# Editing a minibinder against a CGNR zinc finger protein

A methionine projected from a helix of the target, a zinc finger CGNR domain-containing protein, into a site rich in alanine, valine and leucine. The starting design, a 63-residue minibinder, laid its second and third helices across this surface. All structures and binding outcomes described here were computed, and none was tested by experiment.

Target sequence: MHLNPYGEYAVLLAASLANDWPQDRDAIVDRTRKHGMTMEFTAAADDHRRVRRVVDEWLTVVDAQDPHERARLLNRHMVAAAAYPRLTDHDDEGWHLHYRDDDATSLPAVLAAVFSVGTALHLTTRGMQRLRRCAAGDDPGDPCSAVVVDVTRNGRQRYCSVRCANRAAVRRHRARNEEDSRQRSIGRAR

Starting binder sequence: SEEREKAIERVKELLEKLQKAGPGFDPETTKAIYPASAALILRNPSMAEFVIAMLEAAVKAVS

Modelled complex:
């Protein structure tokens, strides 16, 4: 495994799933392997849908308005991931501790935990600004909703791709030409 | 198991290094990272390498 020197492979996996949602469970598993996870997952019929829900919950962290709310959401996710044994009266043998063993290899459960830990590490070590939506989100013709995980040295990555950055530059150029035309019209009417 | 306990001890060591790195590391987030990281390893020992790699990279980032 050839690791990213900044250690953001868990948060990069989450963004990868959000930005290019896989068609089925096997494609999700393939994506996890490309990001360095080598474990086997127990298959369940609704894994694809349940992972979609995990990604959607993670996106609420991406979209949080301020660092305090973002930390609160992450802490909630990490508490849920730290499943503790609980007492149960299973099989009428009296109360005893029970781990949720089916979650140990569950794809959605593992990903929820991995995303929360990896995102917390990224934000606390690299900065809250390094996880955001693409700055091309306000494009009226083709809004971009992609998540940007900024692993650059300068921390200035604003767009998910060169394509989105170029489209934004074209929009600014067109808007300037329209403003210049309006100002010439206003100037003449004076 | 003994392998699991070693992995969890390594997680504790790495989190102590992150906390010691000083400003820019949130103590409340550090408190939450440990039980979540430990749970990943306790429930599935094959996750130990992945979890430790994430923490080692985080320590490098603040060094």
């Amino acid at each position: 495994m050839h690791l990213n020197p900044y250690g953001e492979y868990a948060v990069l996996l989450a963004a990868s799933l959000a930005n290019d949602w896989p068609q089925d469970r096997d494609a999700i598993v393939d994506r996890t392997r490309k990001h360095g996870m080598t474990m086997e997952f127990t298959a369940a019929a609704d894994d694809h849908r349940r992972v979609r829900r995990v990604v959607d919950e993670w996106l609420t962290v991406v979209d949080a308005q301020d660092p305090h709310e973002r930390a609160r959401l992450l802490n909630r996710h990490m508490v849920a991931a730290a499943a503790y044994p609980r007492l149960t009266d299973h099989d009428d043998e009296g109360w005893h501790l029970h781990y949720r063993d089916d979650d140990a290899t569950s794809l959605p459960a593992v990903l929820a935990a991995v995303f929360s830990v990896g995102t917390a590490l990224h934000l606390t070590t690299r900065g809250m600004q390094r996880l955001r939506r693409c700055a091309a989100g306000d494009d009226p013709g083709d809004p971009c909703s992609a998540v940007v995980v900024d692993v650059t040295r300068n921390g200035r990555q604003r767009y998910c791709s060169v394509r989105c950055a170029n489209r934004a530059a074209v929009r600014r150029h067109r808007a300037r030409n329209e403003e210049d035309s309006r100002q010439r019209s206003i100037g003449r009417a004076r | 198991s003994e392998e699991r306990e070693k992995a969890i001890e390594r997680v504790k060591e790495l989190l102590e290094k992150l906390q010691k790195a000083g400003p820019g590391f949130d103590p409340e987030t550090t408190k939450a990272i440990y039980p979540a990281s430990a749970a990943l390893i306790l429930r599935n020992p094959s996750m130990a390498e992945f979890v430790i790699a994430m923490l080692e990279a985080a320590v490098k980032a603040v060094s």

That methionine, target M78, lay under binder helix 2, while helix 3 ran from target M37 and M39 to L121 and T125. Each variant was made from the incumbent, the best binder design up to that point.

## 1. F25L + K60E

F25L + K60E improved predicted binding, and the variant became the incumbent. In the binder loop before helix 2, leucine kept phenylalanine's contact with target T124. Position 60 had no stable target contact with either charge, and binder A58 lost its contact with target L121. These changes did not explain the gain.

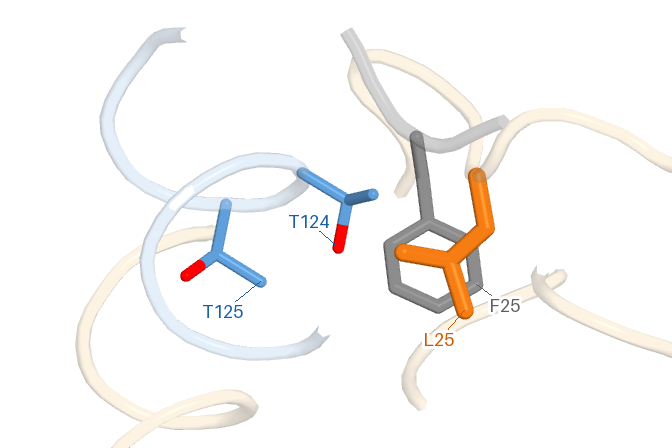
F25L beside target T124 and T125, with the old side chain in gray, the new one in orange and target residues in blue. Only one of the repeated predictions is pictured each time, with dashes for its possible hydrogen bonds; the description keeps to bonds found in a majority of the models.

## 2. D26N + E28K

With D26N + E28K, predicted binding was greatly reduced, and the edits were dropped. Binder D26 had made no lasting target contact, and E28 had only grazed target N75. The variant could not be placed reliably. Removing acidic residues near the start of helix 2, where they often stabilize a helix, may have unsettled the binder itself.

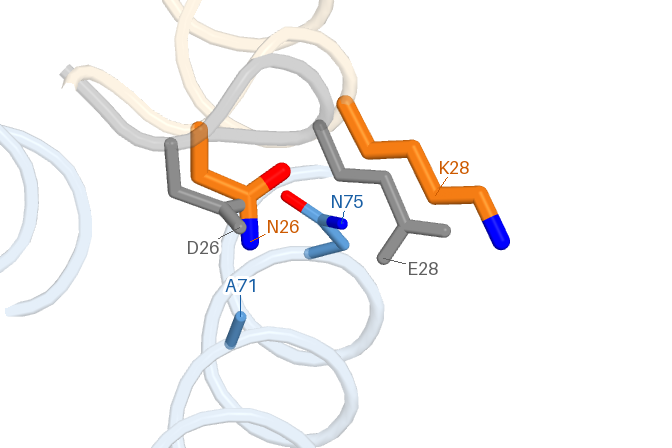
D26N + E28K with target A71 and N75.

## 3. L18Y + A36L

L18Y + A36L sharply reduced predicted binding and was not kept. On helix 1, tyrosine leaned on target L121 and T125, which leucine had only brushed, and hydrogen-bonded to T124. On helix 2, L36 reached beyond target M78 to A81, A82 and V117. Despite the added contacts, either side chain may have been too bulky for a close fit.

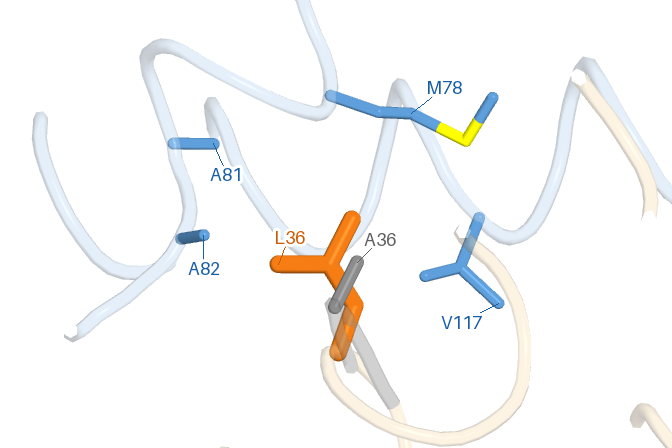
A36L with target M78, A81, A82 and V117.

## 4. P35K

Predicted binding improved with P35K, which was carried forward. Lysine, like proline, only skimmed target A82. Elsewhere, binder M47 met target V110, binder A58 regained target L121, and binder N44 moved its hydrogen bond from the target's A104 backbone to T105. Binder R43 left target Y99 and A104. Proline interrupts a helix's backbone hydrogen bonding, so its removal plausibly let helix 2 settle better.

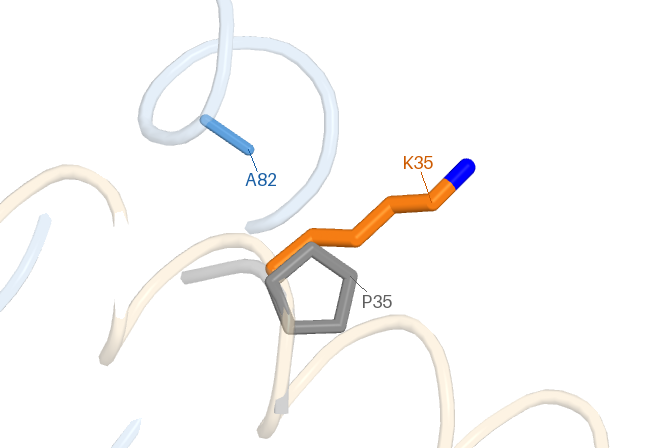
P35K beside target A82.

## 5. A58D

A58D greatly reduced predicted binding, so the incumbent stood. The alanine on helix 3 had rested against target L121, and with aspartate no dependable binding arrangement emerged. The likely cost was stripping water from a charged group to press it against a nonpolar side chain.

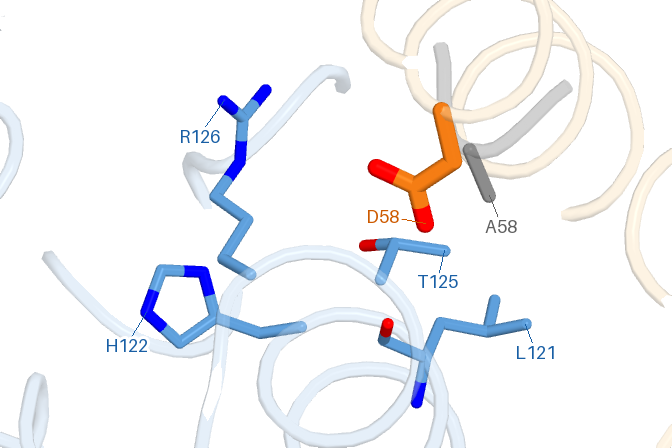
A58D with target L121, H122, T125 and R126.

## 6. I33A + A57S

I33A + A57S left predicted binding essentially unchanged and was not adopted. On helix 2, isoleucine had covered target M78, A120 and L121, whereas alanine scarcely reached M78 and V117. On helix 3, serine exchanged faint contacts with target N4 and G7 for a hydrogen bond to R126. A loss and a gain may have cancelled, or both may have mattered little.

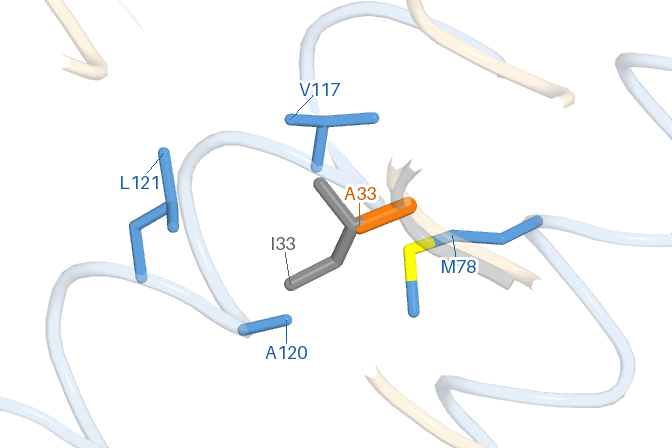
I33A with target M78, V117, A120 and L121.

## 7. S46D + F50Y

S46D + F50Y, both on helix 3, improved predicted binding and gave a new incumbent. Binder F50 had lain against target Y9, G36 and M37. Tyrosine stayed against Y9 and M37, hydrogen-bonded to the side chain and backbone of target T38, and bonded to Y9 through its own backbone. Binder position 46 lost its slight contact with target M39, while binder M54 gained contact with target Y9.

A hydroxyl suited to the polar groups of this target loop was a plausible source of the gain, although neither edit was tried alone.

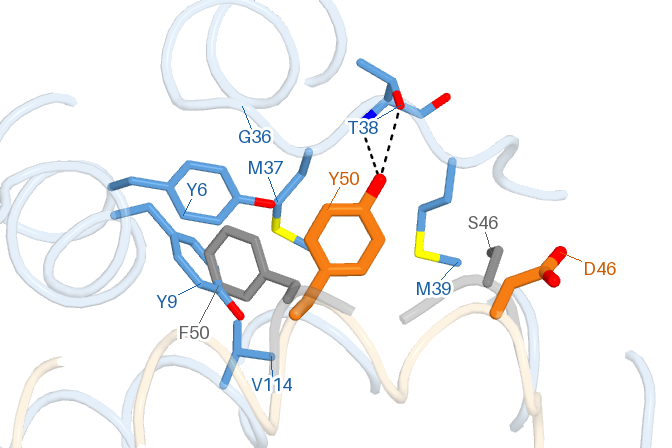
S46D + F50Y with target Y6, Y9, G36, M37, T38, M39 and V114.

## 8. R4E + M47R

Predicted binding was strongly reduced by R4E + M47R, and both edits were discarded. Binder position 4 stayed off the interface. On helix 3, arginine kept methionine's contact with target M39 but lost V110, hydrogen-bonding to the target's A104 backbone instead. That bond may not have repaid the cost of putting a charge in a hydrophobic spot, though R4E could also have contributed.

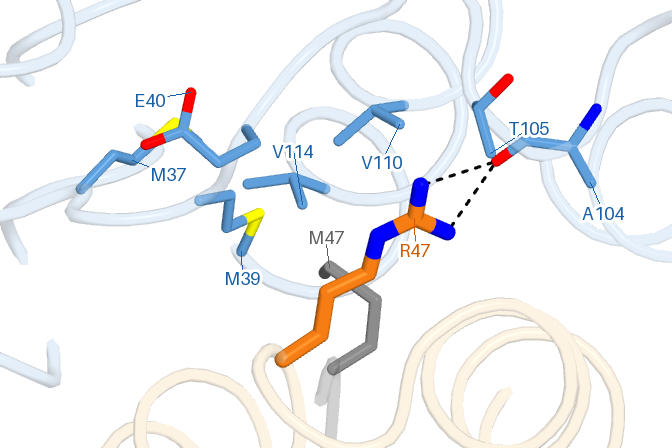
M47R among target residues including M39, A104 and V110.

## 9. R43I

R43I reduced predicted binding, and arginine was retained. From the end of helix 2, it had lain along target Y84 and A104 and hydrogen-bonded to the backbone of target A81 and A83. Isoleucine preserved the packing but could not donate those bonds, suggesting that arginine's polar tip mattered.

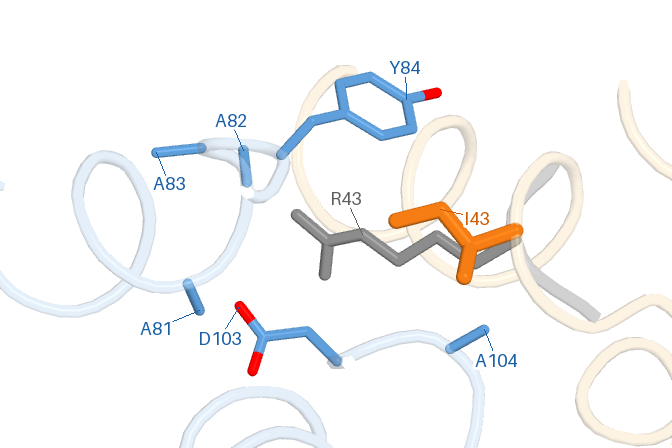
R43I with target A81, A82, A83, Y84, D103 and A104.

## 10. T29Y + I33V

The variant T29Y + I33V had reduced predicted binding and was set aside. Early in helix 2, tyrosine replaced threonine's hydrogen bond to target N75 with broad packing over target A71, L74, N75, M78, A120 and T124. Binder V33 kept target M78 but fell short of A120 and L121. Since variant 6 had tolerated alanine at 33, albeit alongside another edit, T29Y seemed the likelier cause.

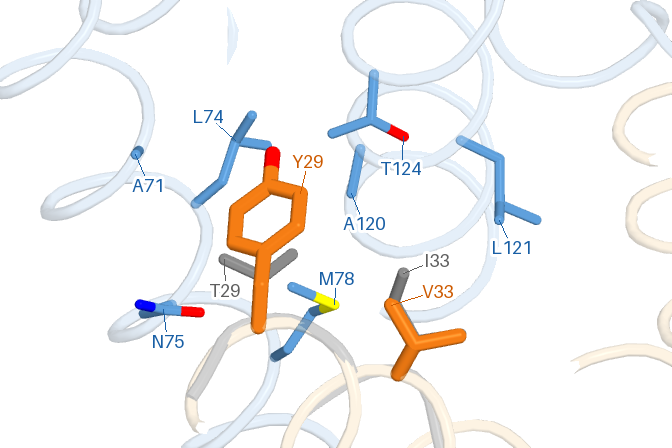
T29Y + I33V with target A71, L74, N75, M78, A120, L121 and T124.

## 11. E28A + T29V

E28A + T29V reduced predicted binding, leaving the incumbent in place. Binder position 28 remained at the fringe of target N75. Valine, shaped like threonine but lacking its hydroxyl, lost the hydrogen bond to N75 and made only glancing contacts. Together with variant 10, this pointed to a useful bond, although neither variant isolated it.

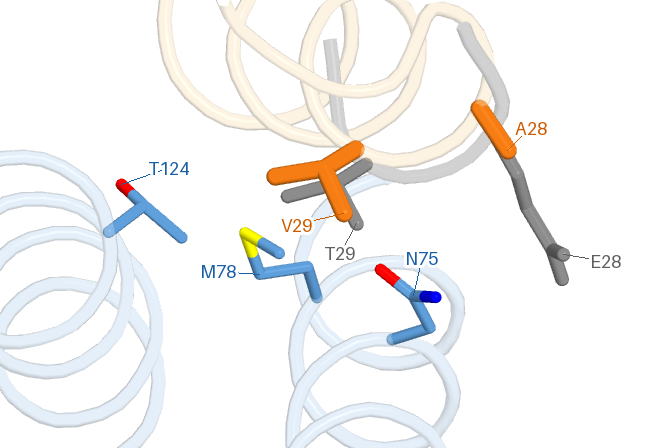
E28A + T29V with target N75, M78 and T124.

## 12. M54E

M54E brought a large reduction in predicted binding and was rejected. Methionine had reached from the middle of helix 3 to target Y9 and V117, while the glutamate variant had no trustworthy placement. A carboxylate was probably too costly to bury in this hydrophobic patch.

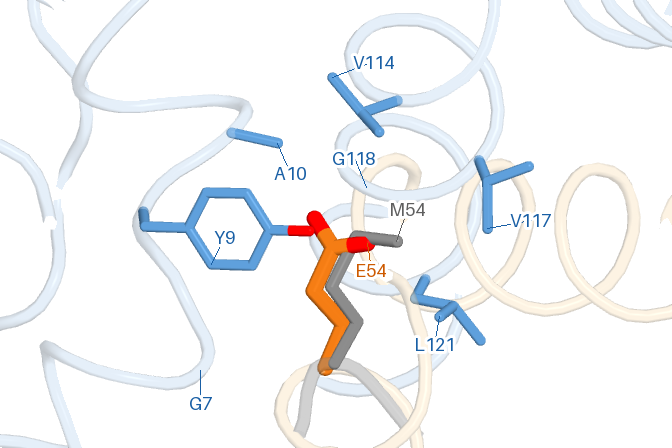
M54E, laid onto the earlier design's pose, with target residues including Y9, V117 and L121.

## 13. M54F + A58P

With M54F + A58P, predicted binding was greatly reduced, and neither edit was kept. Binder M54 had contacted target Y9 and V117, and binder A58 target L121 and T125. The new complex was too uncertain to interpret. A rigid ring may have fitted worse than flexible methionine, or proline may have distorted helix 3.

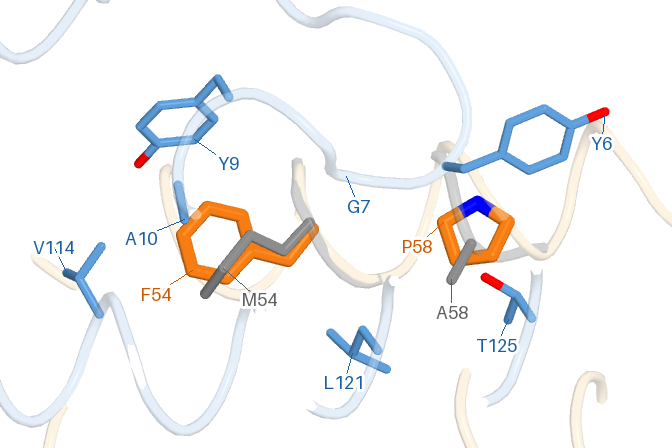
M54F + A58P with target residues including Y9, V114, L121 and T125.

## 14. S37E + R43N

S37E + R43N, both on helix 2, severely reduced predicted binding and went no further. Glutamate pressed against target V117, which serine had hardly reached. The short asparagine lost arginine's bonds to the target backbone and only brushed target Y84 and Y99. The binder shifted, parting its I33 from target L121 and breaking the bonds from its Y50 to target T38. Both the charge against valine and the missing arginine could have been responsible.

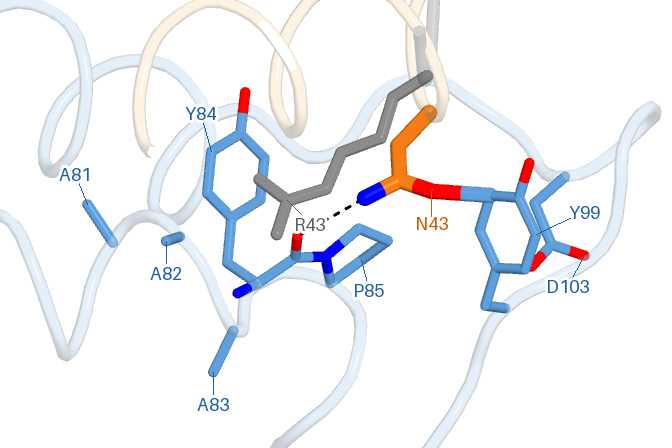
R43N with target residues including A81, A83, Y84 and Y99.

## 15. G24L + A36Y

Predicted binding was much reduced for G24L + A36Y, so the incumbent remained. In the binder loop, leucine added a light touch on target T124. Tyrosine left target M78 for A81, A82, A113 and V117, while neighboring binder residues I33, A39 and L40 lost contacts. The ring may have propped helix 2 away from the target, though losing a flexible glycine could also have hurt.

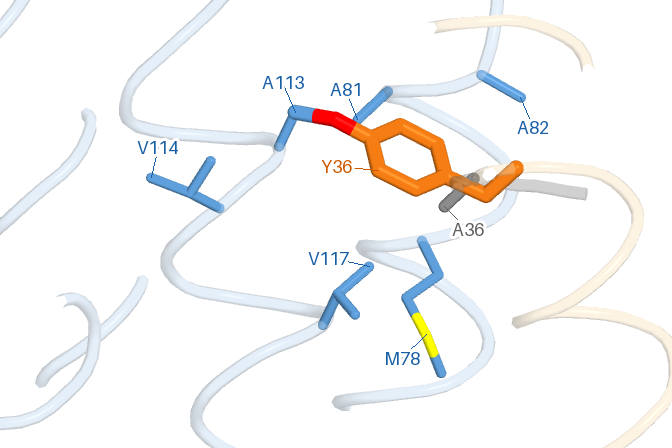
A36Y with target M78, A81, A82, A113, V114 and V117.

## 16. L55V

L55V made no appreciable difference to predicted binding and was not carried forward. The shorter side chain on helix 3 loosened its contact with target L121. Binder L18 and N44 gained packing, while binder M47 lost target V110 and binder Y50 lost its bonds to target Y9 and the T38 backbone. These changes may have balanced out.

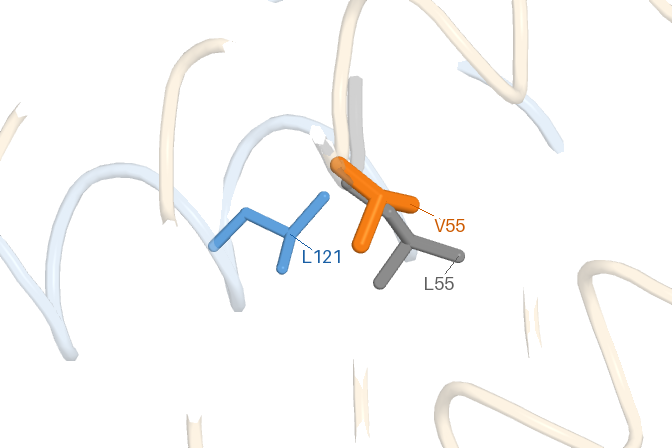
L55V beside target L121.

## 17. R4K

Predicted binding was about the same with R4K, and the incumbent kept arginine. Neither side chain at this helix 1 position engaged the target consistently, and the edit preserved the positive charge.

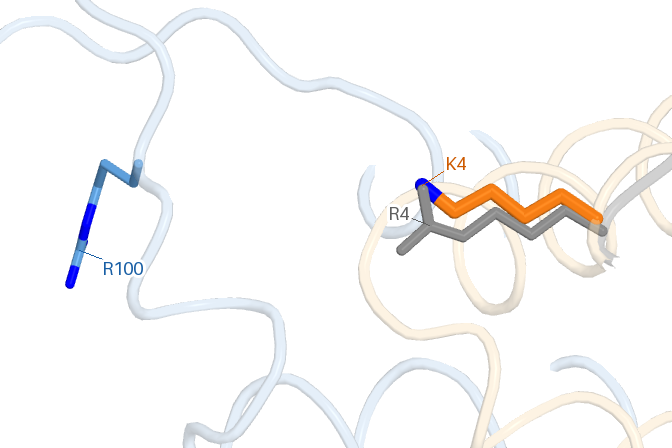
R4K with target R100.

## 18. K35R + A36V

K35R + A36V left predicted binding effectively unchanged and was not taken up. Arginine, like lysine, only grazed target A82. Valine kept alanine's contact with target M78 and added A81, A113 and V117, while binder A39 lost target A82. Compared with variants 3 and 15, this suggested room for valine but not for much more, although every edit at 36 came with another.

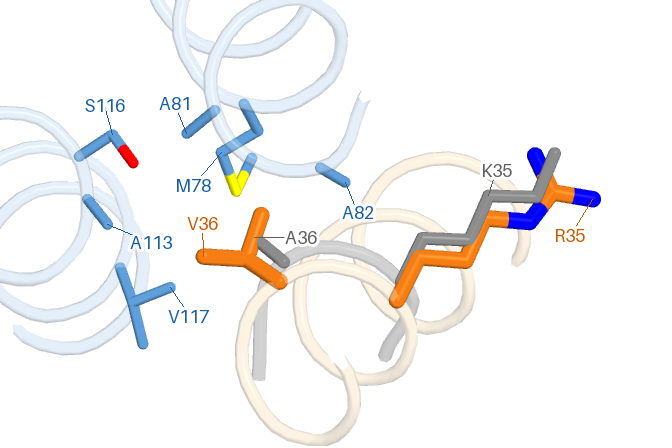
K35R + A36V with target M78, A81, A82, A113, S116 and V117.

## The final design

Variant 7 was the best overall. It carried F25L + P35K + S46D + F50Y + K60E, had a confidently modelled interface, and showed greatly improved predicted binding over the start.

Final binder sequence: SEEREKAIERVKELLEKLQKAGPGLDPETTKAIYKASAALILRNPDMAEYVIAMLEAAVEAVS

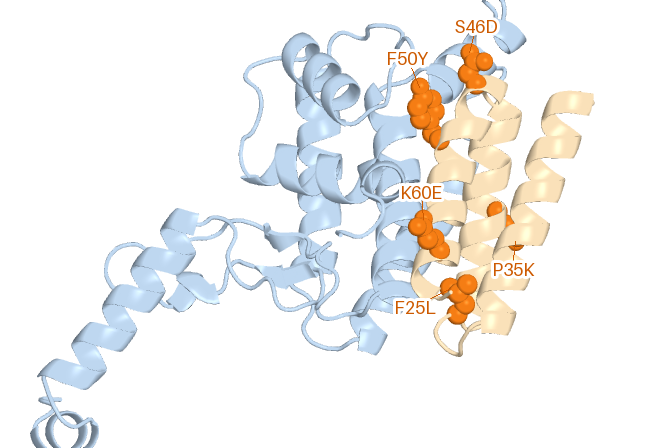
The final complex, with the target in pale blue, the binder in pale orange and side chains that differ from the start as orange spheres.

## What this target wants from a binder

The predictions favored a close-fitting nonpolar face. On binder helix 2, that meant a small residue at 36 against target M78, supported by binder A32 and I33. On helix 3, it meant methionine at 47 against target M39 and V110, methionine at 54 against target Y9 and V117, and alanine at 58 against target L121 and T125. Binder positions 33 and 55 appeared more tolerant of shorter side chains.

Around that face, the favored designs offered hydrogen bonds: binder T29 to target N75, binder R43 to the backbone of target A81 and A83, and binder Y50 to target T38. Of these, only position 43 was edited alone.

The predictions argued against acidic residues at 54 and 58 and proline at 35. Paired edits also cautioned against charge at 37 or 47, proline at 58, loss of the acidic residues at 26 and 28, and bulk at 18, 29 or 36, even where that bulk added contacts.